# Substitutions in a nanobody against a DUF1488 protein

The target was a DUF1488 domain-containing protein from Phenylobacterium.

Target sequence: MRTFTCFTTDQRYGVPTLSFILAADEERAREIARRELLSAREHTGIELHENGRCIFTEKRSFAS

Starting nanobody, numbered sequentially along the chain: EVQLVESGGGLVQPGGSLTLSCAASGFTFSRRAMAWYRQAPGKKRELVAGINTGGIAAYMDSVKGRFTISRDNAKNSVYLQMNSLRAEDTAVYYCATSDSDGNKIGYYDDILWGQGTLVTVSS

The two are predicted to dock like this:
């Protein structure tokens, strides 16, 4: 199992949230990170990191 | 009662080093992620670094390569080793944890804060 770090940007706050993701590979970590991004309407983006390096980013447009 | 007590702050010259400590009590320390935040005068409190229950660390870009977060579960303590200090690192540093399961720290969650320790980087 590998540990990833997910920073989630939330429009309600000036400081991103921090989540540690335990996953077998990057593909699974990206799926978990995307689920976090979509878990609240106020989440605007994520950065996924491994070993101190950003490996994936995704931004979200607000939709009604 | 949950308590987080920071220590180790002080005055240091640019390029210097300082180690902050945070002693925790009132919760199962080994099952919680821990973090350091800081607040400079007139600015919002910002995340600096976090560490999960297994000792895996994450850093904001502004401190990556200069700061090291660590934990000692036997002493219920978390540390921040600060190297290559700059004037922009001047702030009150806060130890923090969340009351959620293990591995998430969030600004809007029930974050528990210490009283803070002042770090001043000046000539």
């Amino acid at each position: 199992m590998r540990t990833f770090t997910c920073f989630t940007t939330d429009q309600r706050y000036g400081v991103p949230t921090l989540s540690f993701i335990l996953a077998a590979d990057e593909e699974r970590a990206r799926e978990i990170a995307r689920r976090e991004l979509l878990s609240a309407r106020e989440h605007t983006g994520i950065e996924l990191h491994e070993n101190g390096r950003c490996i994936f980013t995704e931004k979200r447009s607000f939709a009604s | 009662e949950v308590q987080l007590v920071e220590s180790g702050g002080g005055l240091v010259q640019p390029g210097g080093s300082l180690t902050l400590s945070c002693a925790a009590s009132g919760f199962t320390f080994s099952r919680r992620a821990m973090a350091w935040y800081r607040q400079a005068p007139g600015k919002k409190r910002e995340l600096v670094a976090g560490i999960n229950t297994g000792g895996i660390a994450a850093y904001m870009d502004s401190v990556k390569g200069r700061f090291t977060i660590s934990r000692d579960n036997a002493k219920n303590s978390v540390y921040l080793q600060m190297n290559s200090l700059r004037a922009e690192d001047t702030a009150v540093y806060y130890c923090a944890t969340s009351d959620s399961d293990g591995n998430k720290i969030g600004y809007y969650d029930d974050i528990l804060w210490g009283q803070g320790t002042l770090v001043t980087v000046s000539s």

All structures and changes in binding described here were predicted by computation, and none was measured.

## CDR2 positions 52, 56 and 58

Step 1 changed the binder's Ala58 to Leu. The starting design had no reliable placement on the target, so no contacts could be assigned to the alanine. Predicted affinity fell, and the substitution was dropped. The variant could not be placed either. Leucine needs much more room than alanine, but whether crowding caused the loss remained unknown.

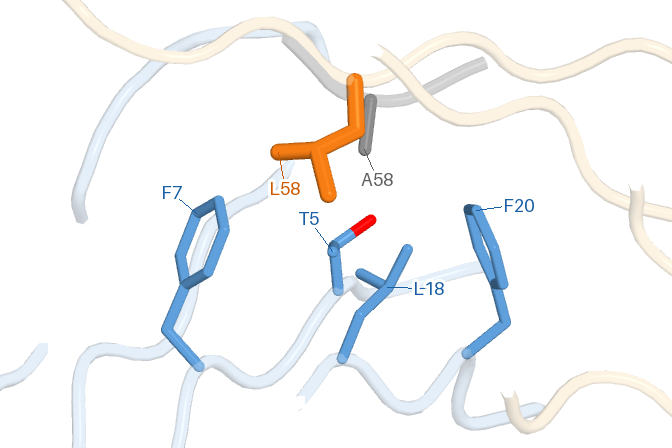
Binder Ala58 to Leu, with the old side chain in gray, the new one in orange, and target Thr5, Phe7, Leu18 and Phe20 in blue. Only one of the repeated predictions is pictured each time, with dashes for its possible hydrogen bonds; the description keeps to bonds found in a majority of the models.

Step 2 combined Ile56 to Trp with Ala58 to Lys, at binder positions that had no known partners. The pair was predicted to bind more weakly than the start and was discarded. Adding a large ring and a long, positively charged side chain left the complex unresolved, and the loss could not be traced to either one.

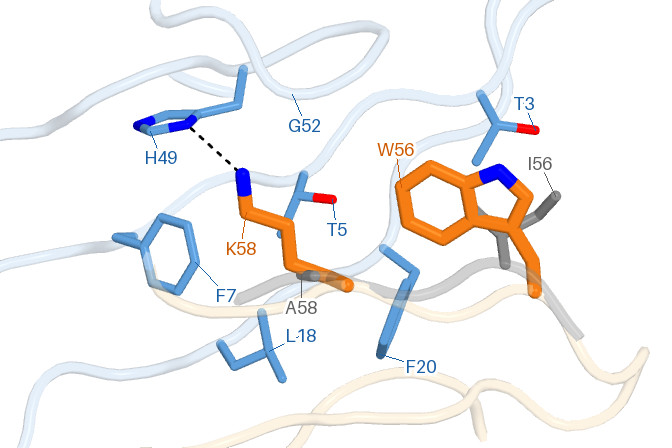
Binder Ile56 to Trp and Ala58 to Lys, with target Thr3, Thr5, Phe7, Leu18, Phe20, His49 and Gly52.

In step 3, the binder's Asn52 to Phe exchanged a small polar amide, whose contacts were unknown, for an aromatic ring. Predicted affinity fell, so asparagine stayed. The added hydrophobic surface produced no dependable binding mode, and the ring may have been too bulky for the position.

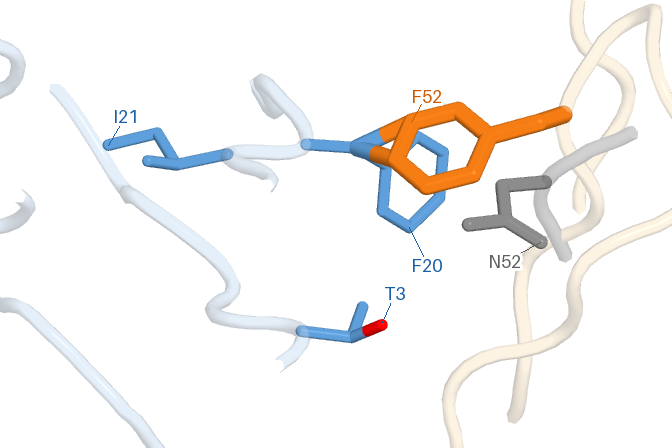
Binder Asn52 to Phe, with target Thr3, Phe20 and Ile21.

## CDR3 positions 103 to 108

Step 4 changed the binder's Tyr108 to Asp, replacing a ring that had no established partner with a short acid. Predicted affinity stayed about level, and the start remained the best design so far. With neither version reliably placed, the result said little about what tyrosine could contribute to a formed interface.

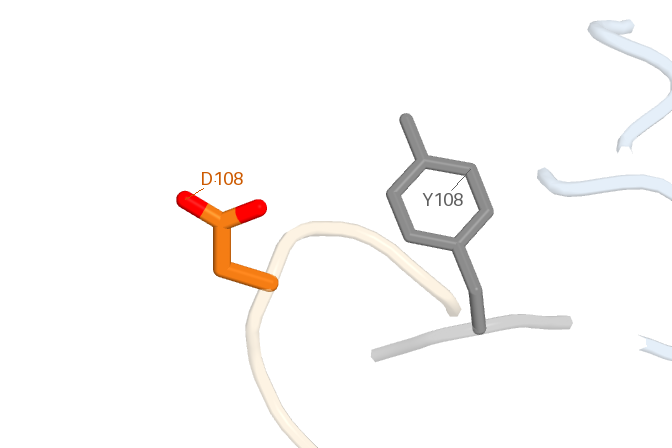
Binder Tyr108 to Asp, with the old binder superimposed on the new pose and no target residue near enough to draw.

Step 5 changed the binder's Gly106 to Arg, at another position with undefined contacts. The variant was predicted to bind about as tightly as the start and was not kept. The long, charged side chain brought no contacts that could be trusted.

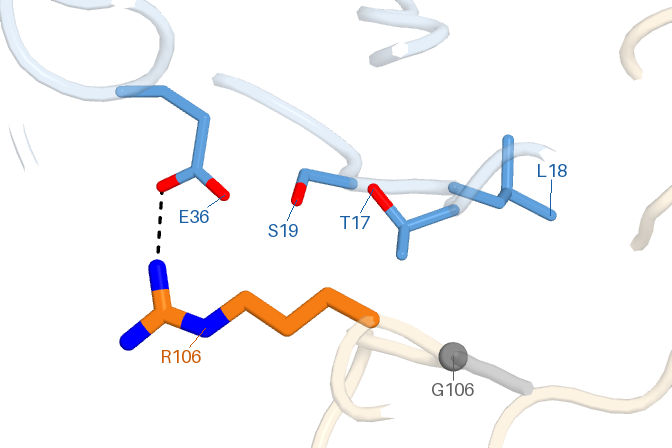
Binder Gly106 to Arg, with target Thr17, Leu18, Ser19 and Glu36.

Step 6 paired Asn103 to Gly with Ile105 to Asp in the binder, where neither original residue had an identifiable partner. Predicted affinity fell, and both were restored. The placement stayed uncertain. Glycine may have loosened the loop, or aspartate may have removed useful hydrophobic surface, but the effects could not be separated.

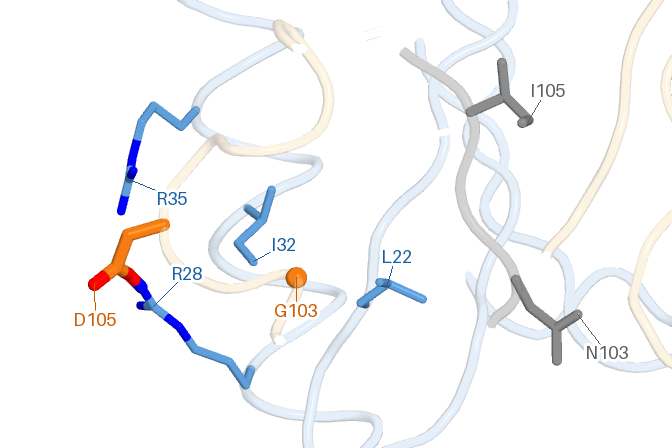
Binder Asn103 to Gly and Ile105 to Asp, with the old binder superimposed on the new pose and target Leu22, Arg28, Ile32 and Arg35 drawn.

Step 7 changed the binder's Asn103 to Leu and Tyr107 to Thr, again without known contacts for the old residues. Predicted binding was essentially unchanged, and the pair was not adopted. No clear interface emerged, and the substitutions could have been individually neutral or could have offset each other.

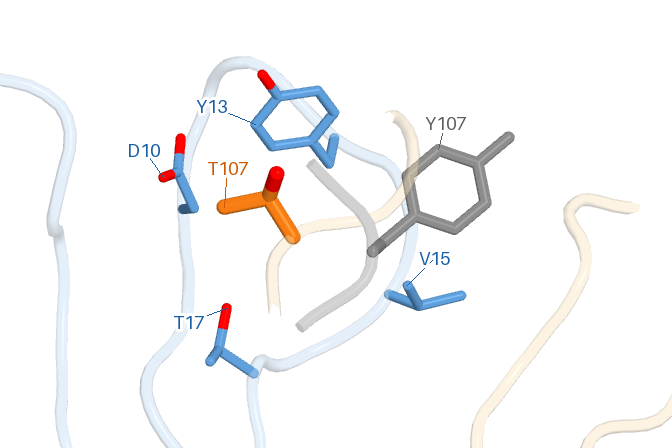
Binder Tyr107 to Thr, with target Asp10, Tyr13, Val15 and Thr17.

## CDR2 positions 52, 56 and 57

Step 8 combined the binder's Asn52 to Leu and Ile56 to Ser, with the partners of both still undetermined. This design was predicted to bind more weakly than the start and was set aside. It gave no trustworthy complex. As in step 3, a more hydrophobic residue at position 52 accompanied a loss, although here removing the isoleucine could equally have been responsible.

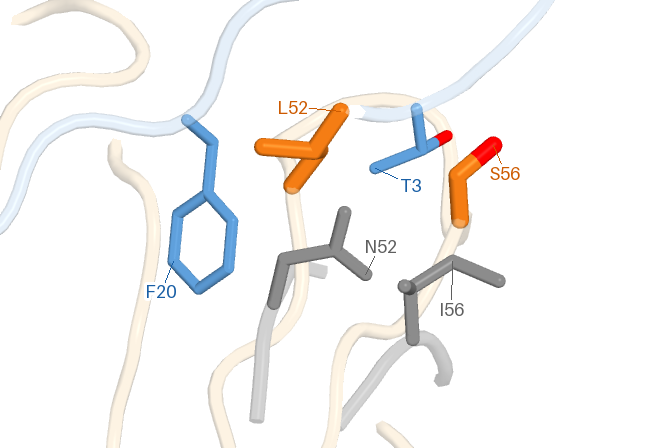
Binder Asn52 to Leu and Ile56 to Ser, with target Thr3 and Phe20.

Step 9 changed the binder's Ala57 to Pro, where the alanine likewise had no assignable contacts. Predicted affinity rose, and this became the best design so far. The nanobody now took up a defined position, with Pro57 only grazing target Thr5 and Phe20. Such light contact seemed unlikely to explain the whole gain. Because the proline ring restricts backbone rotation, it may have held CDR2 in a shape suited to the target's strands.

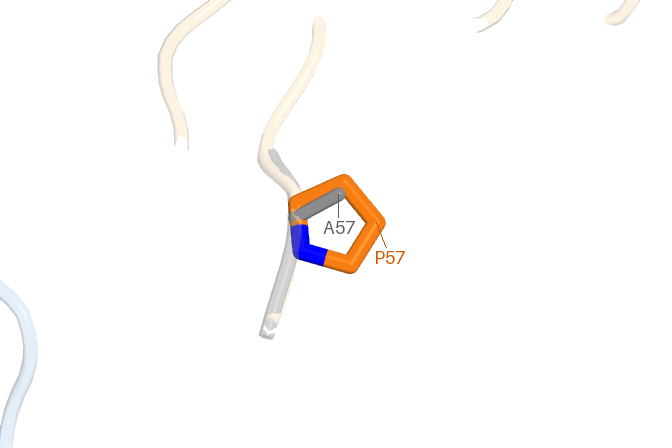
Binder Ala57 to Pro, with no target residue near enough to draw.

## CDR3 and the target surface around Tyr13, Thr17 and Glu36

Step 10, made on the Pro57 design, changed Gly106 to Leu. The glycine had been in faint contact with target Thr17. Predicted affinity fell sharply, and glycine was retained. The variant lost its defined position on the target, which suggested that this binding mode needed either very little bulk at position 106 or a backbone shape that glycine adopts easily. Arginine had been tolerated there in step 5, but that design had no settled interface to disturb.

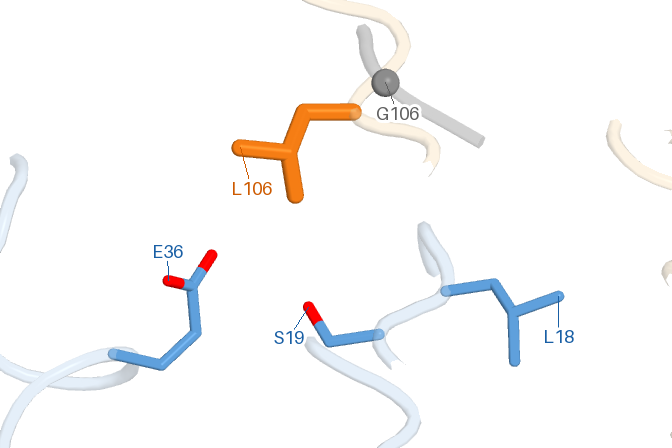
Binder Gly106 to Leu, with target Leu18, Ser19 and Glu36.

Step 11 changed the binder's Lys104 to Leu. The lysine had rested against target Ser19 and formed a salt bridge with Glu36 on a target helix. The variant was predicted to bind far more weakly and was dropped. It could no longer be placed reliably. Leucine offers hydrocarbon surface but lacks lysine's reach and positive charge, so losing the pairing with Glu36 was a likely cause.

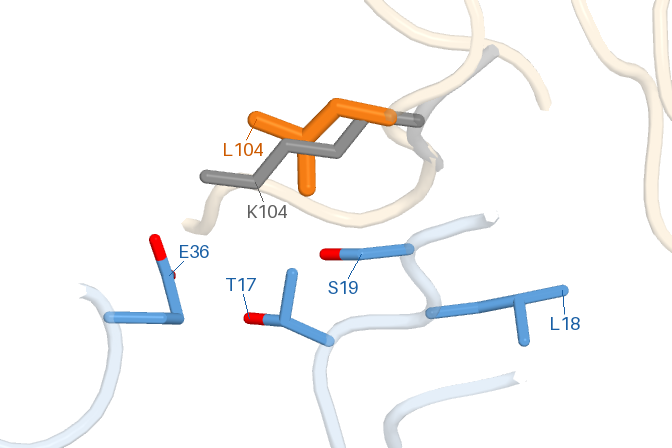
Binder Lys104 to Leu, with target Thr17, Leu18, Ser19 and Glu36.

Step 12 changed the binder's Asp99 to Pro, near the beginning of CDR3, where the aspartate had made no persistent contact with the target. Predicted affinity rose by a large margin, and Pro99 joined Pro57 in the best design so far. The proline made no lasting contact either, and binder Lys104 stopped resting on target Ser19 while keeping its salt bridge. The contacts therefore did not explain the gain. Proline may have stiffened the loop in a useful shape, or removing a negative charge may have helped.

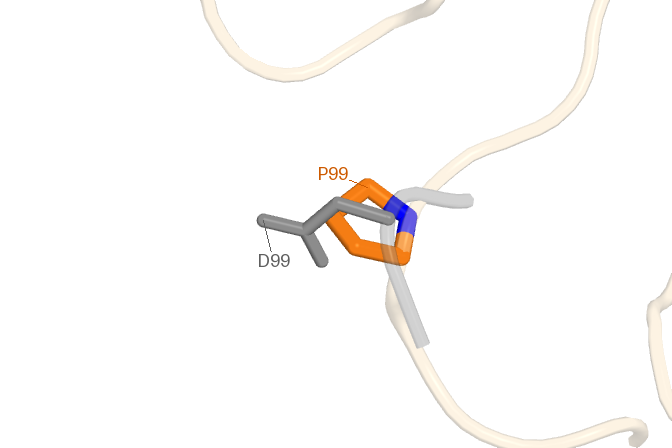
Binder Asp99 to Pro, with no target residue close enough to show.

Step 13 changed Lys104 to Arg and Tyr107 to Pro in that design. Lys104 had paired with target Glu36, while Tyr107 had hydrogen-bonded to target Arg12 and His43 and lain against Tyr13, Thr17 and His43. The combination was predicted to bind much more weakly and was discarded. Arg104 preserved the salt bridge, but Pro107 only brushed Thr17, and binder Asn103 lost its packing against target Phe20. Keeping the charge pair apparently could not make up for the missing tyrosine contacts and a possible shift of the loop.

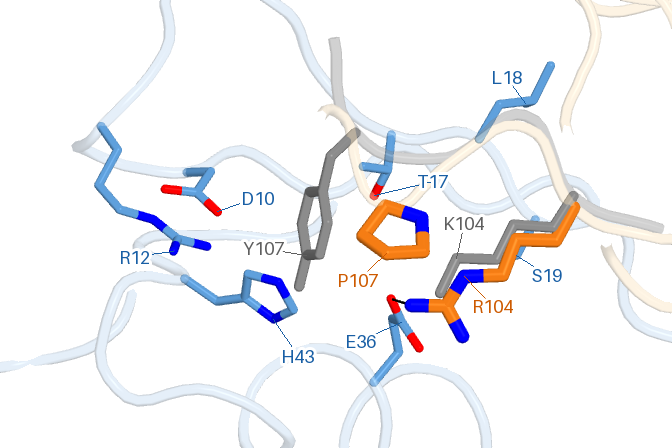
Binder Lys104 to Arg and Tyr107 to Pro, with target Asp10, Arg12, Thr17, Leu18, Ser19, Glu36 and His43.

Step 14 made Tyr107 to Pro alone, replacing the same ring that had engaged target Arg12, Tyr13, Thr17 and His43. Predicted affinity fell, and the best design so far kept its tyrosine. Pro107 had no stable partner, and binder Ala58 lost contact with target Leu18. Proline has neither a hydroxyl nor a broad aromatic face, which probably accounted for the cost. The steeper fall in step 13 suggested that Arg104 had done additional harm, at least alongside Pro107.

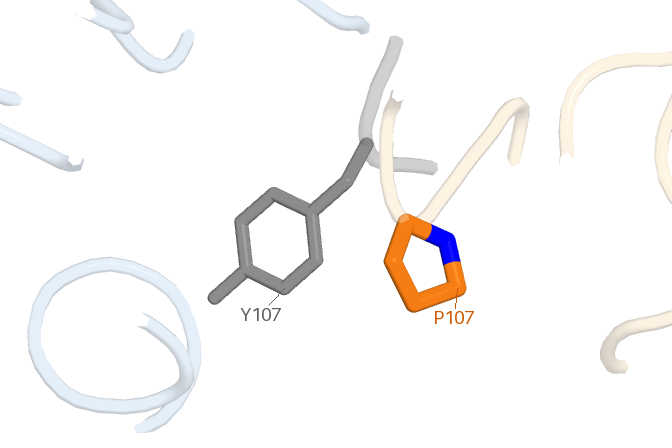
Binder Tyr107 to Pro, with the old binder superimposed on the new pose and no target residue near enough to draw.

Step 15 changed the binder's Asp109 to Gln. The aspartate had sat against Tyr13 in a target loop. A large fall in predicted affinity followed, and the substitution was rejected. Gln109 still lay against Tyr13 and even added a hydrogen bond to it, so the contacts did not account for the loss. Aspartate's charge or shorter length may have mattered to the shape of CDR3.

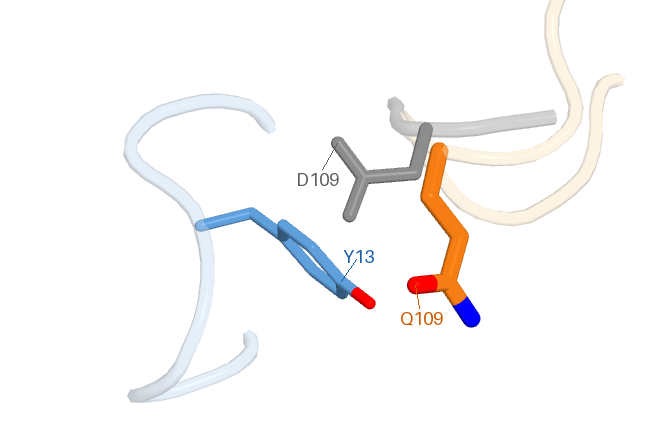
Binder Asp109 to Gln, with target Tyr13.

## CDR2 and CDR3 around target Phe20

Step 16 combined the binder's Ile56 to Ser and Asn103 to Tyr. Ile56 had packed against target Thr3, and Asn103 had both leaned on target Phe20 and shared a main-chain hydrogen bond with it. The variant was predicted to bind more weakly, and neither substitution was kept. Ser56 made only glancing contact with Thr3 and Phe20. Tyr103 retained the hydrogen bond, which does not involve the side chain, but lost the packing. A poorer fit at either position could have caused the fall.

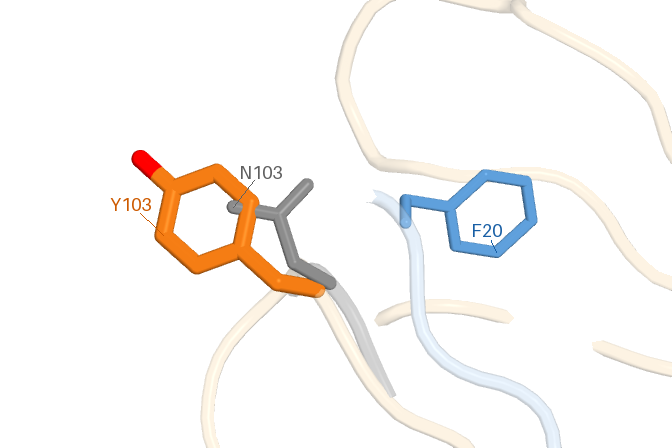
Binder Asn103 to Tyr, with target Phe20.

Step 17 combined the binder's Asn52 to Ser and Tyr107 to Pro. Asn52 had rested on target Phe20, and Tyr107 had engaged target Arg12, Tyr13, Thr17 and His43. The variant was predicted to bind more tightly, and both substitutions were kept. Ser52 stayed against Phe20, while Pro107 only skimmed target Asp10, Arg12, Tyr13 and Thr17. Elsewhere, binder Ala33 gained packing against target Phe20 and binder Lys104 against target Thr17, while binder Ala58 lost its contact with target Leu18.

Pro107 alone had lowered predicted affinity on the same background in step 14, so the difference pointed to Ser52. Its smaller side chain may have let Phe20 settle closer to CDR1, a reading consistent with the losses that accompanied larger residues in steps 3 and 8. Ser52 was never tried alone, so it remained unclear whether Pro107 helped in its presence or was simply outweighed.

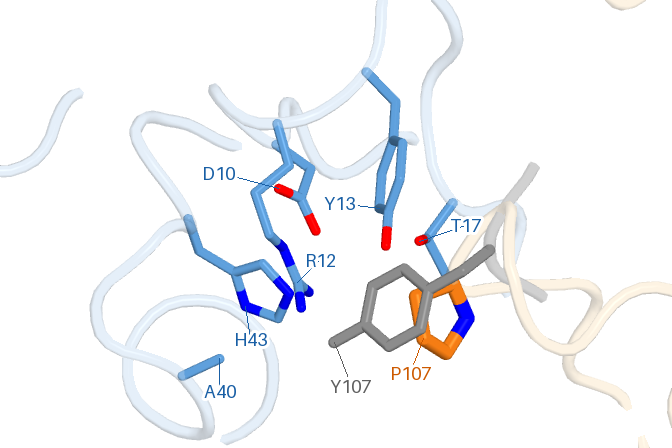
Binder Tyr107 to Pro, with target Asp10, Arg12, Tyr13, Thr17, Ala40 and His43.

## The whole interface

The best design overall came from step 17 and carried Asn52 to Ser, Ala57 to Pro, Asp99 to Pro and Tyr107 to Pro. It was predicted to bind far more tightly than the start, and its interface was modelled with confidence.

Final nanobody: EVQLVESGGGLVQPGGSLTLSCAASGFTFSRRAMAWYRQAPGKKRELVAGISTGGIPAYMDSVKGRFTISRDNAKNSVYLQMNSLRAEDTAVYYCATSPSDGNKIGPYDDILWGQGTLVTVSS

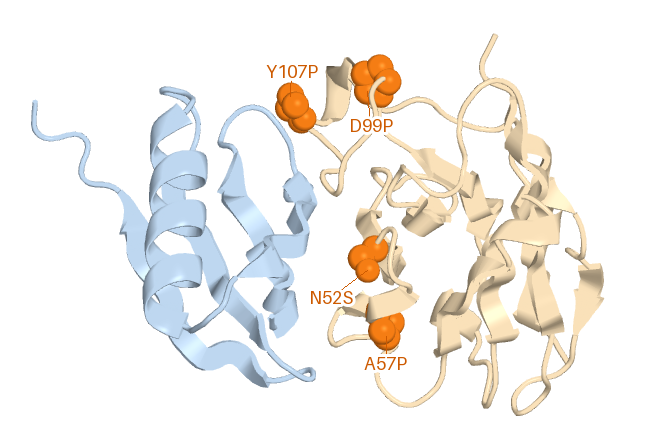
The whole final complex, with the target in pale blue, the binder in pale orange and the side chains that differ from the start as orange spheres.

The predictions favored a binder that gathered small side chains around target Phe20, supplied here by Ala33, Ser52 and Ala58, with Ala58 also meeting target Thr5. Larger hydrophobic residues covered other parts of the strands, with binder Ile56 on target Thr3 and framework Leu47 and Met60 on target Phe7. The binder's framework also placed Tyr37 against target Val15 and hydrogen-bonded through Lys64 to the backbone of target Gly52, although no framework position was varied.

In CDR3, the favored arrangement resembled strand pairing, with binder Asn103 and Ile105 making main-chain hydrogen bonds to target Phe20 and Leu18, respectively, and packing against them. Between these, the predictions preferred lysine at 104 to reach target Glu36. Farther along they preferred glycine at 106 and aspartate at 109, which bonded to target Tyr13 while binder Tyr108 covered Tyr13 and Val15. Proline was favored at binder positions 57 and 99 despite little or no contact, possibly because it set the shape of the loops.

The predictions argued against bulky residues at binder positions 52 and 58, leucine at 104 or 106, glutamine at 109, and proline at 107 without serine at 52. Every pair that replaced Ile56 also fared worse, though none isolated it. Overall, they favored compact side chains near target Phe20, a preserved salt bridge to target Glu36 and restrained loops over added hydrophobic bulk.